# Variants of a minibinder against a DUF2507 domain-containing protein

The target was a DUF2507 domain-containing protein with this sequence: MARNETCPQPEHYGDATVPAFGYELIRDLLIPELLGKETASILYWSGRKLASRYPLENEQQIIDFFDRAGWGKLEQVSKVKNKMTFECSSPLIESRIKDFPESGSFSLEAGFIAEQIQHQTGCVAETYMEIKSGRQKKVVFLIKWDAKDPIQYASVSE

Starting binder: MSEAEIIPIVYAALFRMKAELGREIYDQIRSGGRLMSPRQFRANVLPYGAVARGMARLVRLYPKYRREDARRRQ

In silico complex, binder last:
């Protein structure tokens, strides 16, 4: 499948927007209703698949993609040898955390980041997520990879 | 669109996803001639199971929503 031909690009949509209510109905009510307890697992895998259709070359491009996709403001808060941490925030994310705490919908973004970091590092990567409480609620994505676990054979895993 | 109309659509999407994961598993076994690594197992086999269980859930939900849809049309 040709990436550029069958994959919409953000530039095609300009400043078009959709109502937050309709978007959230799909993300946090419909999908979890249909998939049940498997929602997080299925969305994580789906996010990895989505990432393979939009390969990104660096961390800044991941941040930019989040902005264009309406997934929120993604900020890198730390990076060490085999770990990377992002925080993601937006008014929509705050509402989602408050109104749908058990939806599992953030697993889509987690899988997307995992696949992108795996692509960029050449090592198998996984993303873990948690909700950061406080004045502004945020999603925290912790990405871990192992420099001794290259993609070619995937000889070691967690 | 009613719930009874949505369920087959989601089922078909999960079916395609399961088929894609199955091809990855098969390719890894065939190309290596060996058991897959623990990482490959988690990347392909565990999600395959999750998708299969999601499909099973939709099969269980479908008769309920068919009956509810029929009642609303009356």
């Amino acid at each position: 499948m040709a990436r550029n031909e069958t994959c919409p690009q953000p530039e095609h949509y300009g400043d078009a927007t959709v109502p937050a209510f309709g978007y959230e109905l799909i993300r946090d009510l419909l999908i979890p209703e249909l998939l049940g307890k498997e929602t997080a697992s299925i969305l994580y895998w789906s996010g990895r698949k989505l990432a393979s259709r939009y390969p990104l070359e660096n961390e800044q491009q991941i941040i930019d993609f989040f902005d264009r996709a309406g997934w929120g403001k993604l900020e890198q808060v730390s990076k060490v040898k085999n770990k990377m941490t992002f925080e993601c925030s937006s008014p929509l994310i705050e509402s989602r955390i408050k109104d749908f705490p058990e939806s599992g919908s953030f697993s889509l973004e987690a899988g997307f980041i995992a696949e992108q970091i795996q692509h960029q590092t050449g090592c198998v990567a996984e993303t873990y997520m948690e909700i950061k409480s406080g004045r502004q609620k945020k999603v925290v994505f912790l990405i871990k990879w192992d420099a001794k676990d290259p993609i070619q054979y995937a000889s070691v895993s967690e | 669109m009613s719930e009874a109309e949505i369920i087959p659509i989601v089922y078909a999407a999960l079916f395609r996803m399961k088929a894609e994961l199955g091809r990855e598993i098969y390719d890894q076994i065939r190309s290596g001639g060996r058991l897959m690594s623990p990482r490959q197992f988690r990347a392909n086999v565990l999600p395959y199971g999750a998708v299969a269980r999601g499909m099973a859930r939709l099969v269980r939900l479908y008769p309920k929503y068919r009956r509810e849809d029929a009642r609303r049309r009356q």

All structures were predicted, and every effect on binding was a computational judgment of the modelled interface, not a measurement.

## Around the target's Trp45 and Leu34

The first mutant, N44R/P47V, was predicted to boost binding over the starting design. The starting binder could not be placed on the target with confidence, whereas in the mutant both Arg44 and Val47, in the binder's second helix, lay against target Trp45. The aliphatic stem of arginine and the branched side chain of valine plausibly suited the broad indole ring, and removing a proline may have steadied the helix. Neither swap was tested alone, and both were carried forward as the working design.

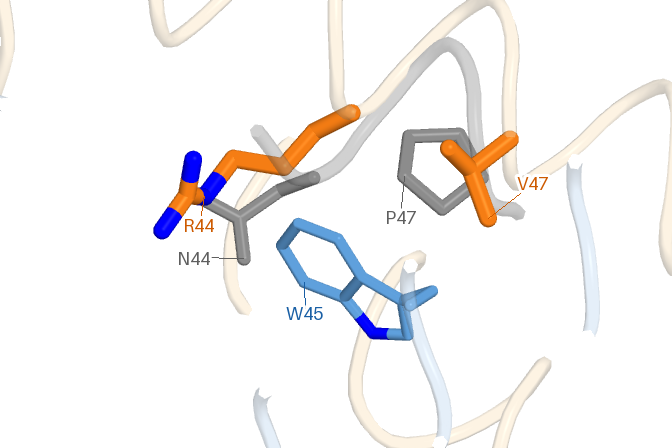
N44R and P47V beside target Trp45, with old side chains in gray, new ones in orange and target residues in blue. Dashes in these pictures mark polar contacts in a single prediction; the discussion ignores those that don't recur across predictions.

Computed binding went down with I6W/E20Y. In the first helix of the working design, Ile6 grazed target Leu30 and Leu34, and Glu20 formed a salt bridge with target Lys49. The mutant had no reliable placement and was set aside. Tryptophan may have been too bulky beside the leucines, and tyrosine could not supply the negative charge, but the two effects were not separated.

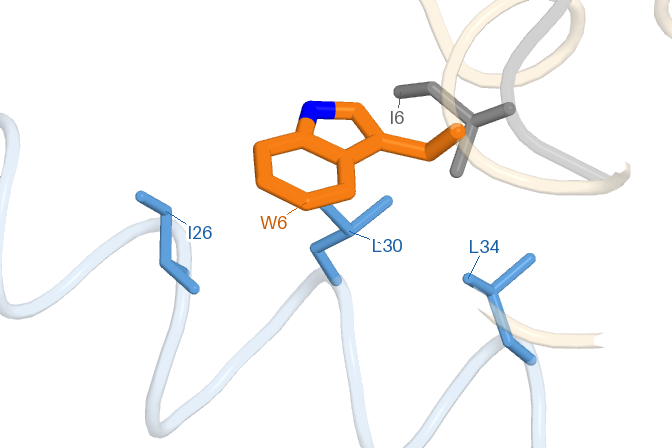
I6W with target Ile26, Leu30 and Leu34.

I7F/L35W was also expected to be a weaker binder and was not kept. Binder Ile7 had rested on target Leu34, while Leu35, in the binder's loop, had only brushed target Tyr153. With large aromatic rings at both positions, the binding mode became uncertain, possibly through crowding at either site.

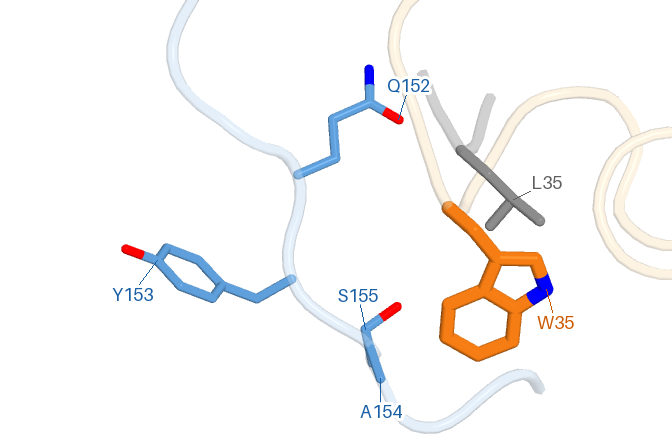
L35W with the target segment from Gln152 to Ser155.

The swaps L14T/E24F were expected to reduce affinity sharply. Before the change, binder Leu14 packed against target Ile42, and binder Glu24 sat at the fringe of target Trp45 and Lys49. Afterwards, no dependable complex was obtained. Threonine offers less nonpolar surface than leucine and is less suited to a helix, while phenylalanine replaced a negative charge near a lysine, so either swap could have contributed.

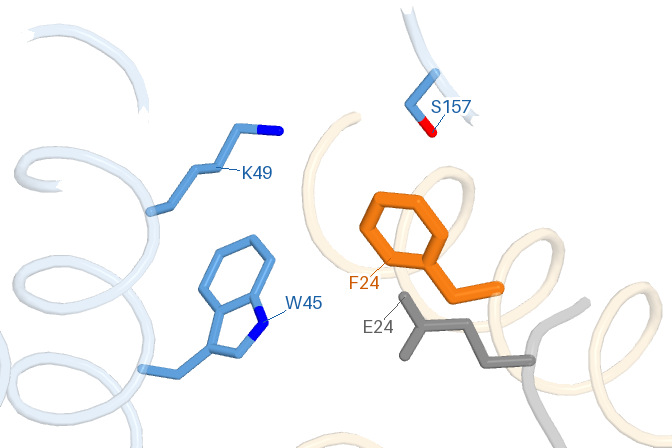
E24F with target Trp45, Lys49 and Ser157.

## The binder's first helix and the target backbone near Glu33

P8R/R30K was predicted to diminish binding, leaving the working design unchanged. Neither Pro8 nor Arg30, both in the binder's first helix, had touched the target consistently, yet the mutant could not be positioned reliably. The contacts did not explain this result.

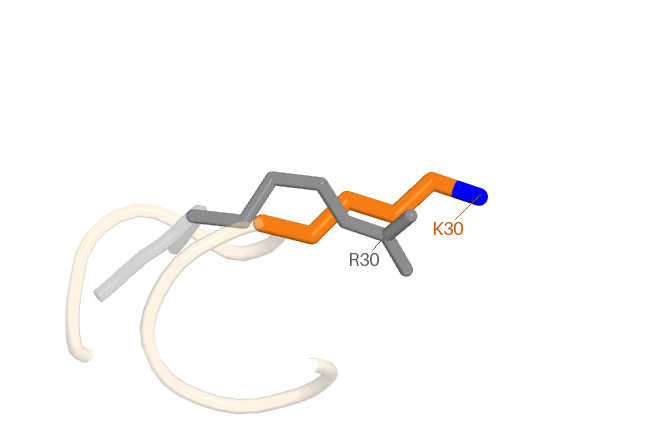
R30K, with no target residue near enough to be drawn.

With the single swap R57E, computed binding went down steeply. Arg57, in the binder's second helix, had hydrogen-bonded to the backbone of target Glu33 and Leu34 and lain across target Leu35 and Gly36. The glutamate mutant had no well-defined binding mode. Arginine can donate hydrogen bonds to the carbonyl oxygens exposed at the end of a helix, whereas glutamate cannot, and its charge was probably unwelcome there. Arg57 was retained.

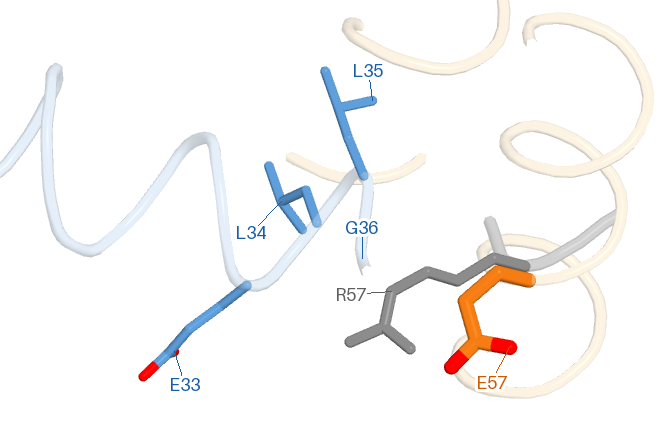
R57E with target Glu33, Leu34, Leu35 and Gly36.

R16P/A19V was expected to enhance affinity and became the working design. Neither position, both in the binder's first helix, made lasting contact with the target before or after, and elsewhere binder Leu14 lost its packing against target Ile42. The contacts therefore did not account for the gain. One possibility was an indirect effect on how the first helix lay against the target.

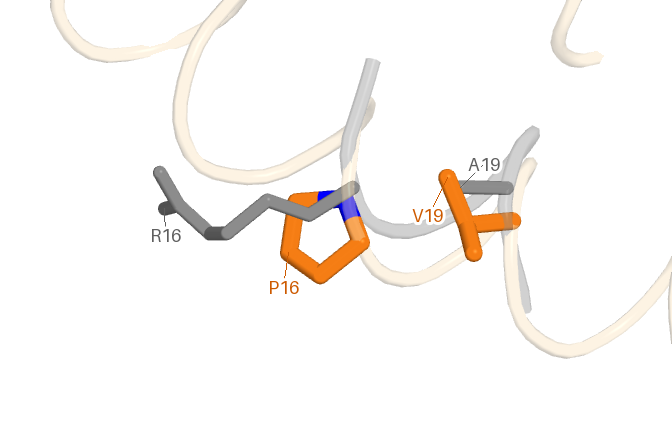
R16P and A19V, with no target residue within drawing distance.

## Charged and loop positions

E20Q/R44M was expected to be a much weaker binder than the new working design. Binder Glu20 had paired with target Lys49, and binder Arg44 had leaned on target Trp45, but the mutant's position on the target was unresolved. Each swap removed a charge while roughly preserving side-chain length. Electrostatics may thus have mattered, although the share of each position was unknown.

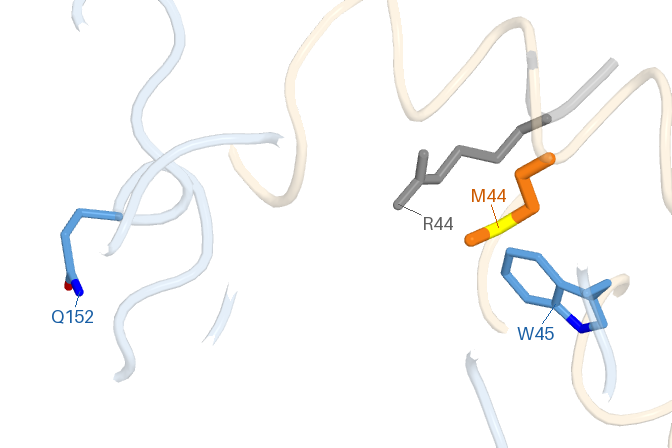
R44M with target Trp45 and Gln152.

The pair S37E/R57A was predicted to diminish binding greatly. Ser37, in the binder's loop, had made glancing contact with target Asp149, and binder Arg57 had held the target backbone at Glu33 and Leu34. No trustworthy arrangement emerged for the mutant. Alanine could not replace the arginine's hydrogen bonds, and a glutamate near Asp149 may have added repulsion.

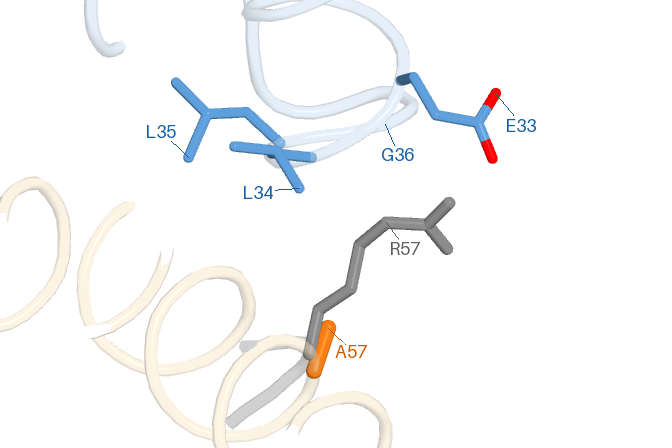
R57A, laid onto the working design's pose, with target Glu33, Leu34, Leu35 and Gly36.

Computed binding was essentially unchanged by V19A/L35A. Binder position 19 had no persistent target contact with either side chain. In the binder's loop, Leu35 had none in this working design either, and Ala35 only skimmed target Tyr153. Unless the swaps offset each other, neither larger side chain appeared to contribute much. The working design kept Val19 and Leu35.

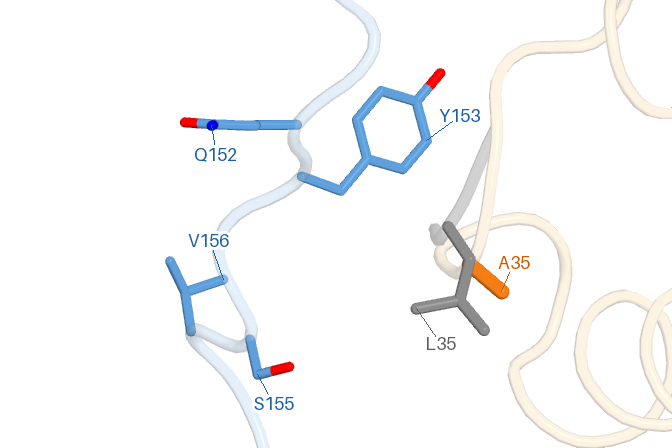
L35A with target Gln152, Tyr153, Ser155 and Val156.

The reversion P16R was expected to reduce affinity markedly, so the proline stayed. Neither residue at binder position 16 engaged the target steadily. With arginine, however, binder Leu14 regained its contact with target Ile42, while binder Ile6 stopped packing against target Leu30. This mutant isolated position 16 and pointed to proline as the useful part of R16P/A19V. Because proline tends to bend a helix, it may have seated the binder's N-terminal portion more favorably on the target's leucines.

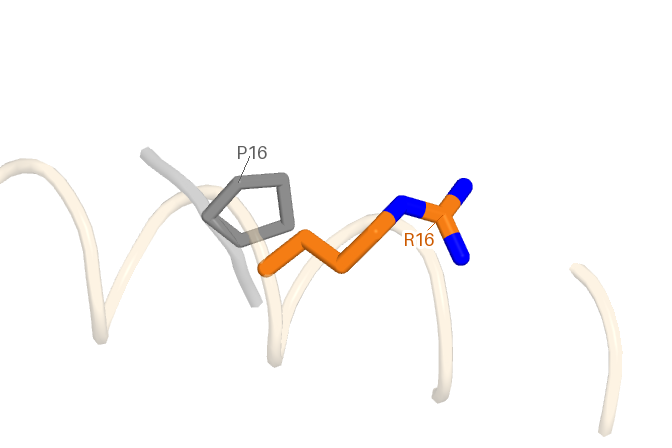
P16R, with no target residue close enough to appear.

For I7V/E20Q, computed binding went down by a wide margin. Binder Val7 still packed against target Leu34, as isoleucine had, but binder Gln20 lost the salt bridge to target Lys49 and found no stable partner. The missing charge pair was the more visible change, although a cost from the smaller valine could not be excluded. Neither swap was adopted.

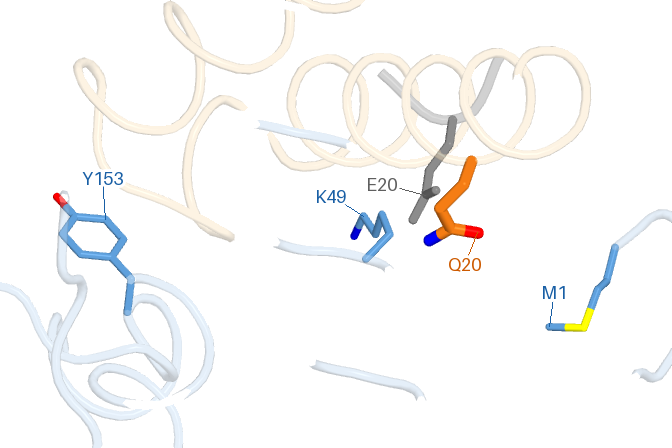
E20Q with target Met1, Lys49 and Tyr153.

## The second helix along target Leu34 to Ile42

D27H/G54N was predicted to diminish binding severely. Asp27, in the binder's first helix, had no regular partner on the target, while Gly54, in the second, lay just within reach of target Glu38 and Ile42. The mutant could not be located on the target with any certainty. Glycine may have allowed a close approach of the helices that asparagine obstructed, though an effect of D27H remained possible.

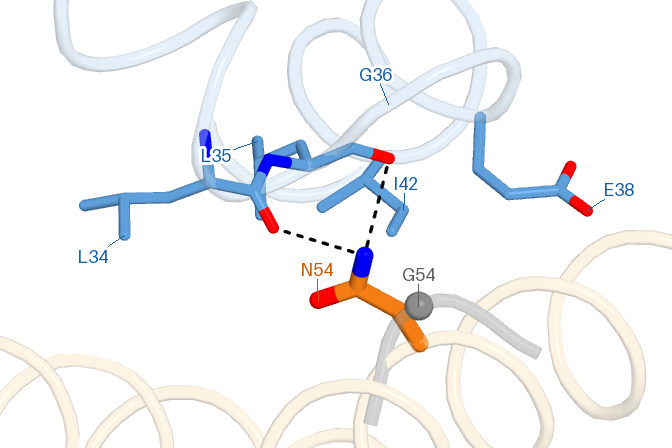
G54N with target Leu34, Leu35, Gly36, Glu38 and Ile42.

The mutant R23Y/L58V was expected to be a weaker binder and was dropped. Binder position 23 made no sustained target contact as either residue, and binder Val58 met target Leu34 as leucine had. New packing even appeared, with binder Val10 and Arg57 against target Leu34 and binder Leu14 against target Ile42. These contacts left the decline unexplained, although valine's lower preference for helices might have played a part.

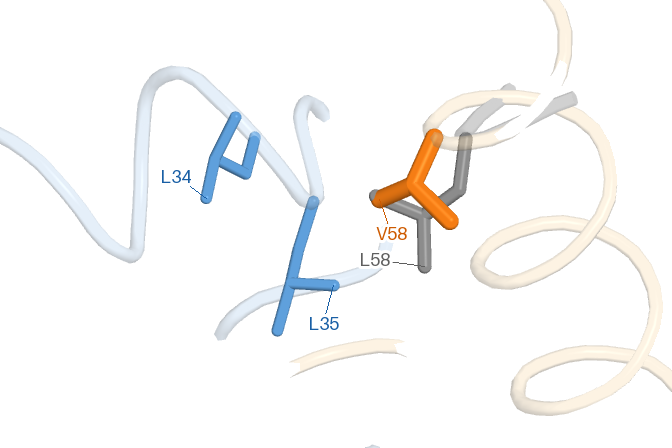
L58V with target Leu34 and Leu35.

M36N/R57F was expected to reduce affinity substantially. Met36, in the binder's loop, had not been a steady part of the interface, whereas binder Arg57 had engaged the target from Glu33 to Gly36. The mutant yielded no credible placement. Phenylalanine offered packing surface but no side-chain hydrogen-bond donor. Together with the glutamate and alanine mutants, this suggested that the site favored arginine's polar head, though only R57E had tested the position alone.

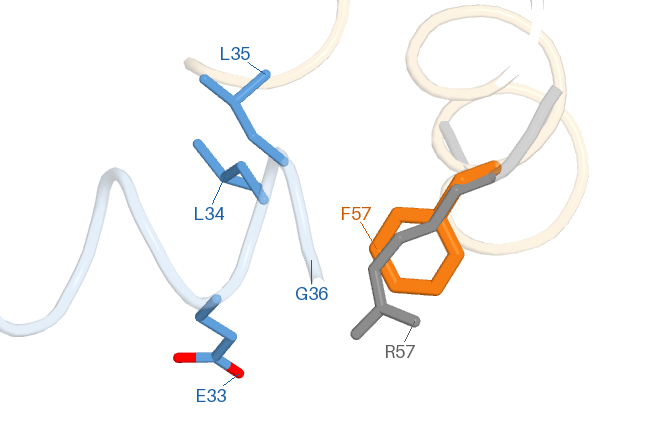
R57F with the target stretch from Glu33 to Gly36.

Computed binding fell far below that of the working design with L35A/G54A. Binder Ala35 lightly touched target Tyr153, and binder Ala54 pressed on target Glu38, which glycine had only grazed. Binder Val10 and Val51 gained packing with target Leu34 and Ile42, respectively, but binder Leu61 lost its hold on target Leu34. G54A was not tested alone, but L35A had been tolerated alongside V19A, which hinted that even a methyl group at position 54 could shift the second helix unfavorably.

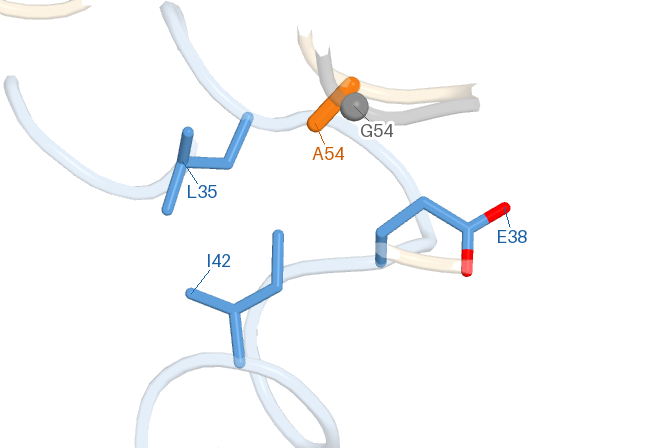
G54A with target Leu35, Glu38 and Ile42.

## The first helix at target Lys49 and Leu30

The charge reversal E20R was predicted to diminish binding strongly. Where binder Glu20 had formed a salt bridge with target Lys49, arginine placed a second positive charge close to the lysine. It made a new salt bridge with target Glu158, but this apparently did not compensate. In line with the tyrosine and glutamine mutants, the result implied a preference for a negative charge here, and Glu20 was kept.

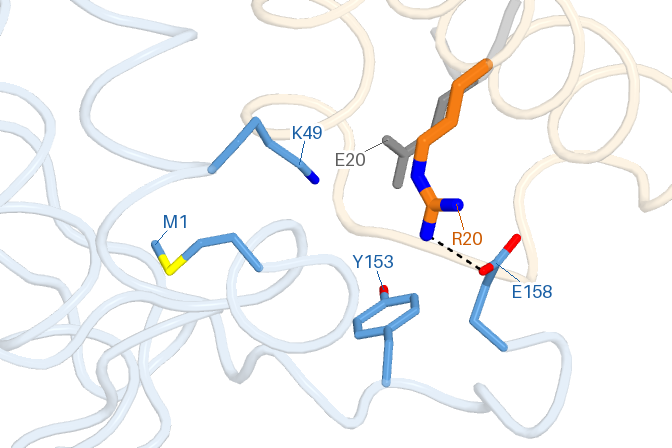
E20R with target Met1, Lys49, Tyr153 and Glu158.

E3I was expected to be a stronger binder and was carried forward. Near the start of the binder's first helix, Glu3 had made marginal contact with target Leu30, and Ile3 lightly touched both target Leu30 and Leu34. A nonpolar side chain probably suited the rim of this leucine patch better than a carboxylate, even without tight packing.

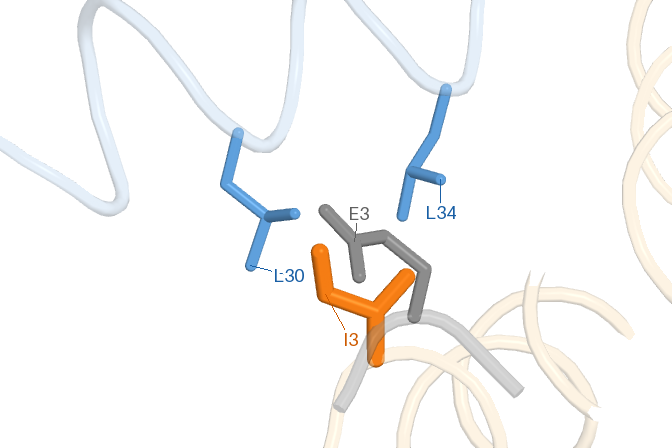
E3I with target Leu30 and Leu34.

## The interface as a whole

The best design of the series carried E3I/R16P/A19V/N44R/P47V. It had a confidently modelled interface and was expected to be a much stronger binder than the starting design.

Final sequence: MSIAEIIPIVYAALFPMKVELGREIYDQIRSGGRLMSPRQFRARVLVYGAVARGMARLVRLYPKYRREDARRRQ

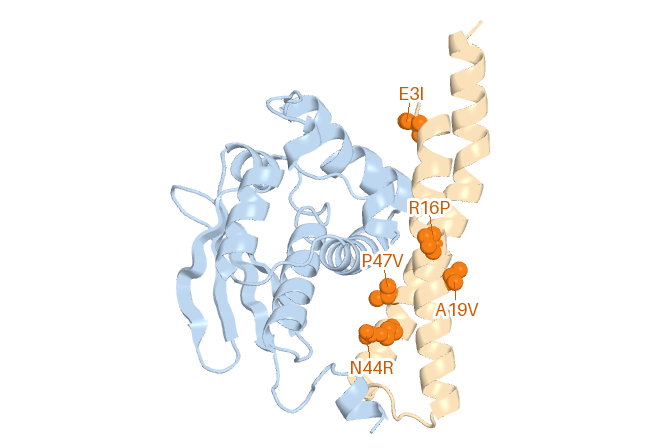
The whole final complex, with the target in pale blue, the binder in pale orange and side chains that differ from the start as orange spheres.

The predictions favored a binder that covered two nonpolar areas of the target. At the leucine patch, binder Ile6 met target Leu30, and binder Ile7, Leu58 and Leu61 gathered around target Leu34, with isoleucine preferred to glutamate at nearby binder position 3. Target Trp45 was covered by binder Met17, Leu21, Arg44 and Val47, all of which offered aliphatic surface. Further packing joined binder Leu35, Gln40 and Ala50 to target Val156, Val124 and Glu38, respectively.

Among polar contacts, the best-supported preferences were for arginine at binder position 57, bonded to the backbone of target Glu33 and Leu34, and glutamate at binder position 20, opposite target Lys49. Binder Arg39 and Arg53 formed salt bridges with target Asp149 and Glu38, respectively, and binder Tyr65 hydrogen-bonded to target Glu33, but these positions were never varied. Shape also seemed to matter, since the predictions favored proline at binder position 16, despite its lack of steady target contact, and probably glycine at 54.

The predictions argued most clearly against reversing the charge at binder position 20 or 57 and against returning Pro16 to arginine. Less directly, because the evidence came from paired swaps, they disfavored a neutral residue at 20, added bulk at 54 and large aromatic side chains at 6 or 7.